Substitutions in a minibinder against MGME1

The target is human MGME1 (UniProt Q9BQP7).

Target sequence: VPQNWFPIFNPERSDKPNASDPSVPLKIPLQRNVIPSVTRVLQQTMTKQQVFLLERWKQRMILELGEDGFKEYTSNVFLQGKRFHEALESILSPQETLKERDENLLKSGYIESVQHILKDVSGVRALESAVQHETLNYIGLLDCVAEYQGKLCVIDWKTSEKPKPFIQSTFDNPLQVVAYMGAMNHDTNYSFQVQCGLIVVAYKDGSPAHPHFMDAELCSQYWTKWLLRLEEYTEKKKNQ

Starting binder: SPEMAKNNVQYIEWLAKEVEAILRMGDPHWAIWMARLAVDFAEDTGDPELIAKVELLLAEALIKAGDPRAREIIEKAKKIAEELGSPELIEEVEKVRKKK

Structure prediction before any mutation:
């Protein structure tokens, strides 16, 4: 099987700047759909090794916190991540859709952590926007499309508590980004394409966030891995 | 338990292979993240030889990323190798040290 039998980039699209740059970032609504999401595909195709490591991590946390403590911990992590994404959308949006609703969204270690990254972000083209790969039949909700240090990127924001890496999404972050990129590049709701990715890991204590830039070649290599996961998912569903 | 410790070693070795593959692919920053995960699990085993080996892998990723923190990690692995008196591990430490 050829490595790139379905390319991540759309040869019918120019990657040159559009003369009619949008003044308001795109926010395509996510629609209910029977086709799988990126996160569902990745969750359903975890290897035995990945499942085991996740279970070991859960058991360590339960031993330390108790079952109720672990449940509360995971709820708080989810809430902090949600608040972080809401704050970033507000910061990056030119329109005030959440006027003064929660000033505490802007006062967090995670927001402090990304300040130096945000200084290099410009030309925001999409925020919290749905993507669909119309040929490969999968959907996603990307966080951001913007220029980072002059390069147009699909940007994914992650939270992490030092000193331990979060295990839940650690294995597949680059696959998630390239899956969104490939979907966007073949989605008729978008008139441009993106060749680079950026994963930004923010820290709760405000320490400077770590940017993980992926150029077009890296994205293509991760795209091949995504295609294998999507194929594996499809085969599992045929046999169900 | 001793059985769970054996299973952890197996999966740490799997993580190490993934780190090596990511490094060959040319993504040292992602390799650093995966190597840090491997170190976290290795520390839970209490096996100093395994810890040192995985820390050397992290150091290689840091070197490829141009990150000066590799120096601290190499020194930590060196101390472990000397305390164990393992000629093989001491040689591994020196190989990584010369890459810097």

Every structure and binding effect here is a computed prediction, not an experimental measurement.

Q: Where does the Ala21Met design stand relative to the starting binder?

A: Far behind in predicted binding. Ala21, in the binder's first helix, has no stable contact with the target, and with methionine the binder cannot be placed reliably. The larger hydrophobic side chain may fit poorly here. The start remains the working design.

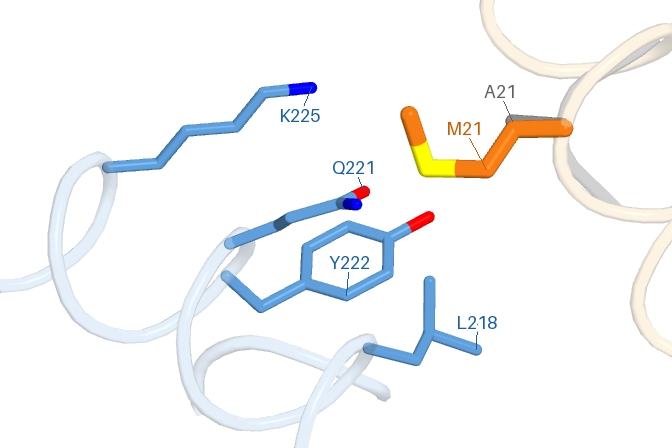
Ala21Met with target Leu218, Gln221, Tyr222 and Lys225, the old binder overlaid on the new pose (old side chain gray, new orange, target residues blue). Throughout, dashed lines are the polar contacts of just the one model drawn; the text follows the consensus of the predictions, so the two can differ.

Q: Is the Ala21Glu design a stronger binder than the working design?

A: Yes, it is predicted to be stronger. Where alanine has no lasting partner, glutamate forms a salt bridge with target Lys225, suggesting that negative charge suits this spot. This becomes the working design.

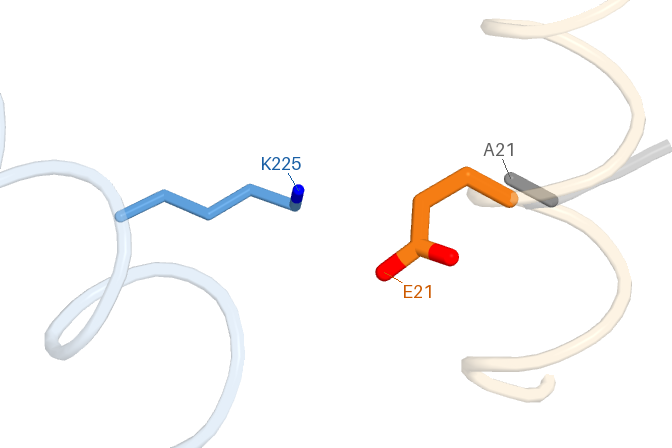
Ala21Glu with target Lys225.

Q: If Asp40Leu is made, does binding suffer?

A: Yes, modelled binding suffers badly. Asp40, in the binder's second helix, forms salt bridges with target Arg60 and Lys164. Leucine cannot pair with either charge, and the binder adopts a different pose, with Leu40 against target Gln49. Those charge pairs probably help orient the binder, and Asp40 stays.

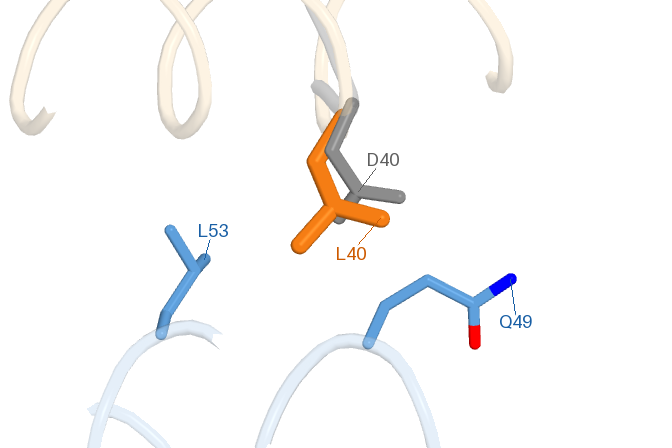
Asp40Leu with target Gln49 and Leu53, the old binder overlaid on the new pose.

Q: How does Asp27Leu compare with the working design?

A: Its predicted binding falls far behind. Asp27, in the loop between the binder's first two helices, rests against target Leu218 and Tyr222 and hydrogen-bonds to that tyrosine. Leucine's side chain cannot make this bond, which may explain why no dependable complex emerges. Asp27 is kept.

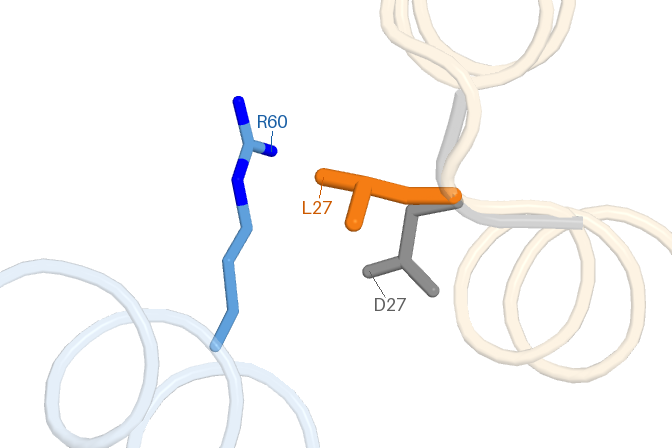
Asp27Leu with target Arg60, the old binder overlaid on the new pose.

Q: Do Leu15Val and Trp30Ser together make a stronger binder?

A: No, the prediction is weaker. In the binder's first helix, Leu15 touches target Leu53 and Phe171, while the shorter valine holds neither. In the second, Trp30 lies against target Thr170, Asn173, Pro174, Ile199 and His212, while serine only grazes Pro174, His212 and Tyr222. Lost packing is a plausible cause, though neither substitution is isolated. Both are dropped.

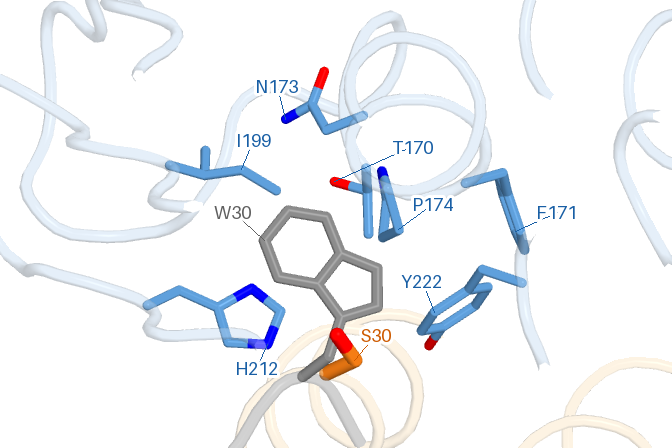
Trp30Ser with target residues including Thr170, Pro174, Ile199 and His212.

Q: Does binding suffer with Glu21Asp?

A: No, it is expected to hold about steady. The shorter aspartate loses the salt bridge to target Lys225, so that bridge alone cannot explain glutamate's advantage over alanine. Negative charge nearby may be enough. The working design keeps Glu21.

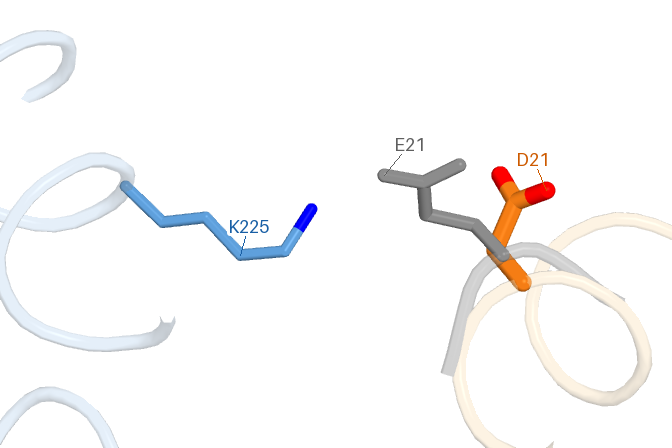
Glu21Asp with target Lys225.

Q: Where does a design with Asn7Glu and Trp30Tyr stand?

A: Ahead of the working design in predicted binding. In the binder's first helix, Asn7 only brushes target Phe52, whereas glutamate settles against it. Tyr30 keeps tryptophan's contacts with target Pro174 and His212, and trades its other packing for hydrogen bonds to the backbone of target Thr170 and Asp172. A hydroxyl may suit that backbone, but either substitution could supply the gain. Both are carried forward.

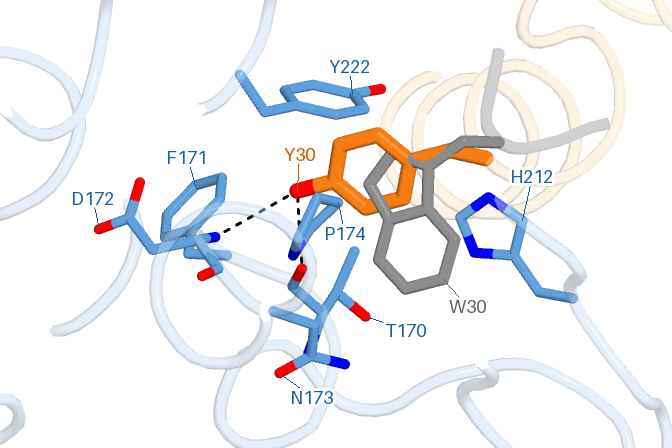
Trp30Tyr with target residues including Thr170, Asp172, Pro174 and His212.

Q: Is a design with Glu7Asn and Ile22Lys stronger than the working design?

A: No, it is computed to be much weaker, with no trustworthy placement. Beforehand, binder Glu7 lies against target Phe52, and Ile22, also in the first helix, lightly touches target Tyr222. Earlier designs dock with Asn7, so suspicion falls on the lysine, which puts positive charge near a surface that appears to favor negative charge. Neither is kept.

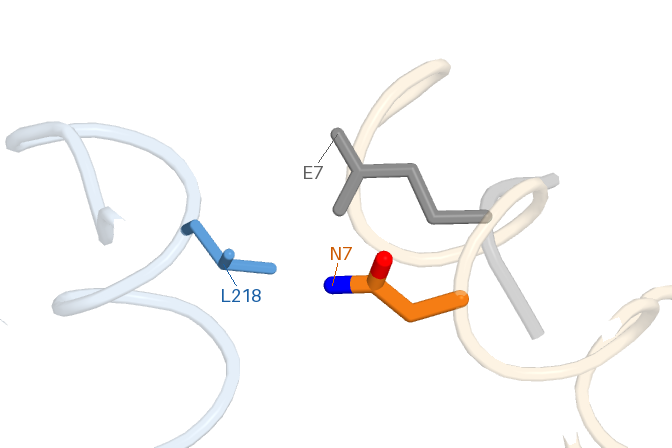
Glu7Asn with target Leu218, the old binder overlaid on the new pose.

Q: If Met25Thr is made, does binding suffer?

A: Yes, predicted binding drops sharply. Met25, at the end of the binder's first helix, nestles among target Leu218, Gln221, Tyr222 and Lys225, with a backbone hydrogen bond to Gln221. Threonine leaves the docking uncertain. Short and branched, it probably cannot fill the same space. Met25 stays.

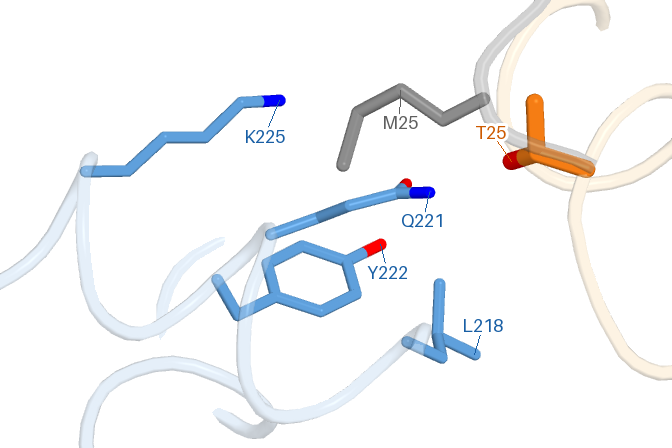
Met25Thr with target Leu218, Gln221, Tyr222 and Lys225.

Q: Where do Met4Trp and Met25Tyr leave the binder relative to the working design?

A: Far behind in modelled binding, without a reliable pose. Met4, early in the binder's first helix, only skims target Arg56 and Gln59, while Met25 fits closely against the target helix bearing Tyr222. A rigid ring may not fit where flexible methionine does, although the tryptophan could also be responsible. Both methionines remain.

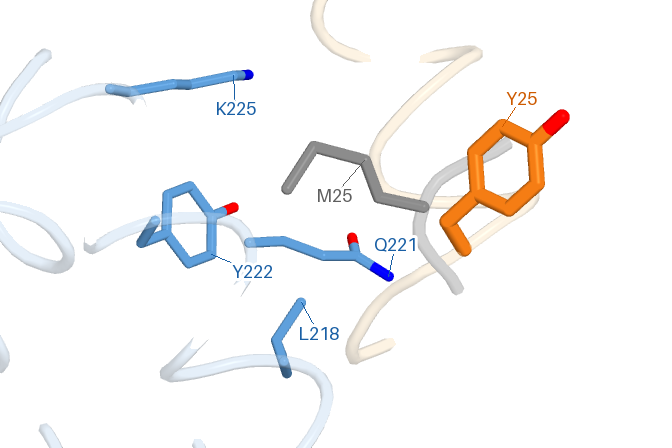
Met25Tyr with target Leu218, Gln221, Tyr222 and Lys225.

Q: Do Asn8Leu and Tyr11Ser give a stronger binder?

A: Yes, stronger by prediction. Both sit in the binder's first helix. Asn8 touches target Arg56, and leucine keeps that contact while also reaching target Phe52. Ser11 gives up tyrosine's contact with Phe52 but still meets target Gln49 and Leu53. Leucine may take over covering the aromatic ring, though the credit belongs to the pair. Both join the working design.

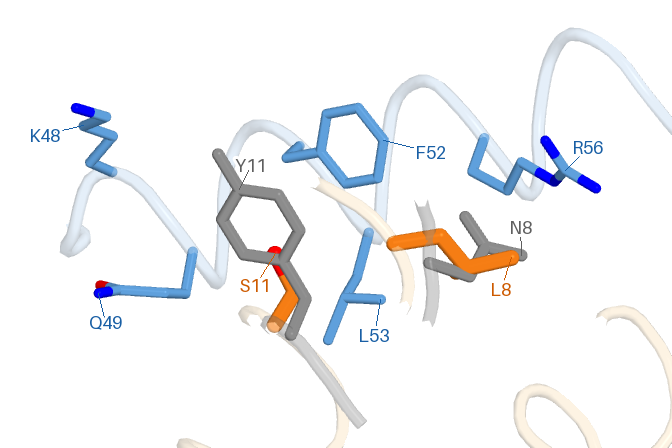
Asn8Leu and Tyr11Ser with target Lys48, Gln49, Phe52, Leu53 and Arg56.

Q: Does binding suffer with Met25Gln and Leu37Met?

A: Yes, it is expected to. Binder Gln25 still touches target Gln221 and hydrogen-bonds to Lys225, but loses methionine's packing against Leu218 and Tyr222. In the binder's second helix, Met37 keeps leucine's contacts with target Ile167 and Phe171 and adds Thr170. Lost hydrophobic contact at position 25 seems the likelier cause, but it is not tested alone. Neither is kept.

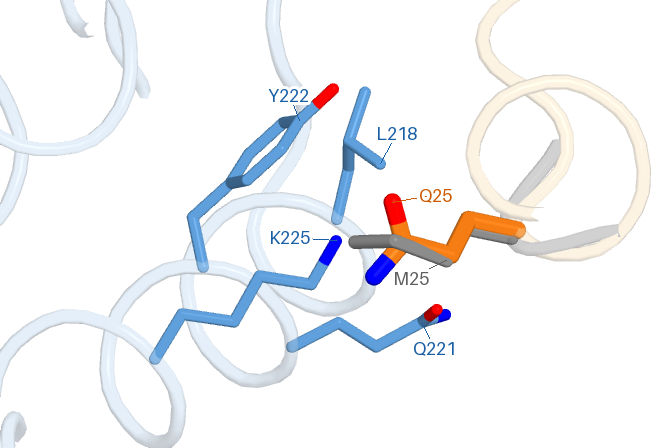
Met25Gln with target Leu218, Gln221, Tyr222 and Lys225.

Q: Where does Tyr30Ser stand against the working design?

A: About level in predicted binding. Serine loses the hydrogen bonds to the target backbone at Thr170 and Asp172, and only grazes Pro174, His212 and Tyr222. New contacts from binder Trp14 and Leu15 to target Phe171 may compensate. The ring appears dispensable here, hinting that Leu15Val contributes to the earlier loss with Trp30Ser. Tyr30 stays.

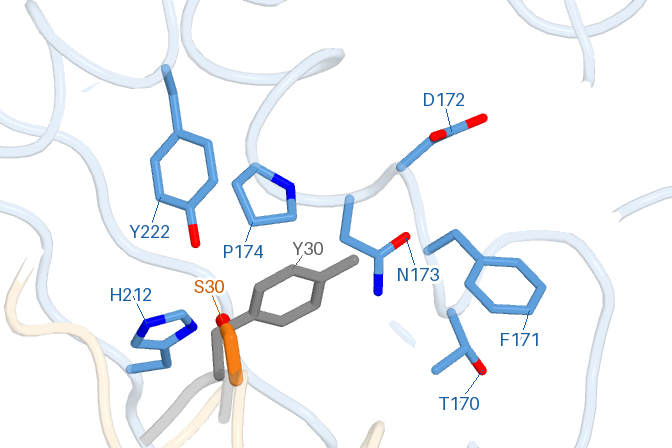
Tyr30Ser with target residues including Thr170, Asp172, Pro174 and His212.

Q: Is a design with Leu8Asn and Tyr30Arg a stronger binder?

A: No, it is predicted to be far weaker, and its position on the target is unresolved. The binder gives up the leucine touching target Phe52 and Arg56, and the tyrosine lying against target Pro174 and His212. Since other designs tolerate Asn8 or Ser30, arginine's length and charge are the likelier problem. Both substitutions are dropped.

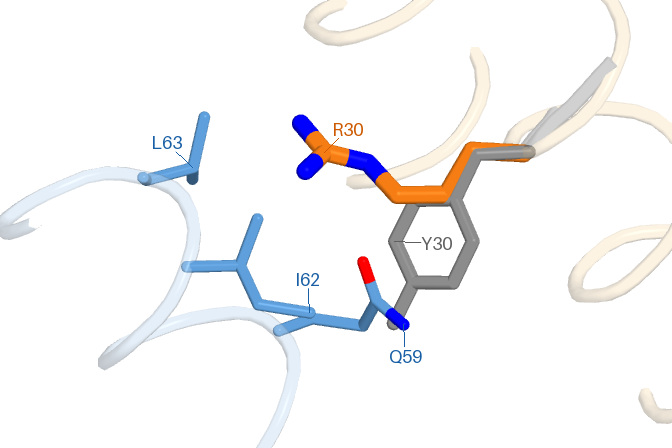
Tyr30Arg with target Gln59, Ile62 and Leu63, the old binder overlaid on the new pose.

The best design overall carries Asn7Glu, Asn8Leu, Tyr11Ser, Ala21Glu and Trp30Tyr. Its interface is confidently modelled, and it is predicted to bind far better than the start.

Final binder: SPEMAKELVQSIEWLAKEVEEILRMGDPHYAIWMARLAVDFAEDTGDPELIAKVELLLAEALIKAGDPRAREIIEKAKKIAEELGSPELIEEVEKVRKKK

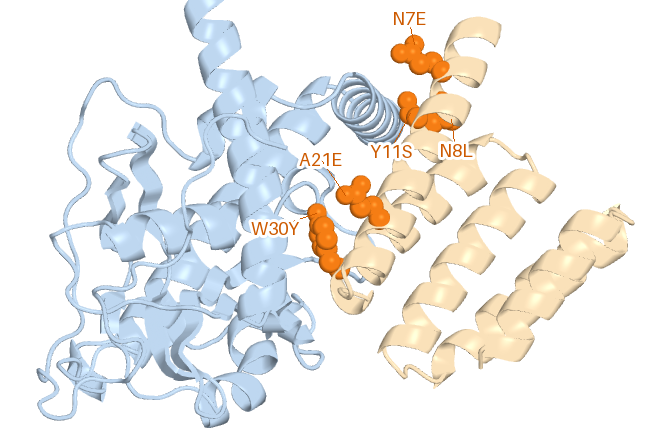
The final complex, with the target pale blue, the binder pale orange and side chains that differ from the start as orange spheres.

The predictions favor a binder with acidic side chains at position 21 near target Lys225, at 27 for hydrogen bonds to target His212 and Tyr222, and at 40 opposite target Arg60. They favor flexible, hydrophobic methionine at 25, against target Leu218 and Tyr222. Binder Glu7 and Leu8 on target Phe52 do well in the company of Ser11 and Tyr30, although position 30 also accepts serine.

The predictions disfavor methionine at binder position 21, threonine at 25 and leucine at 27 or 40. Less certainly, because they appear only in paired substitutions, valine at 15, tyrosine or glutamine at 25, and positive charge at 22 or 30 are also best avoided.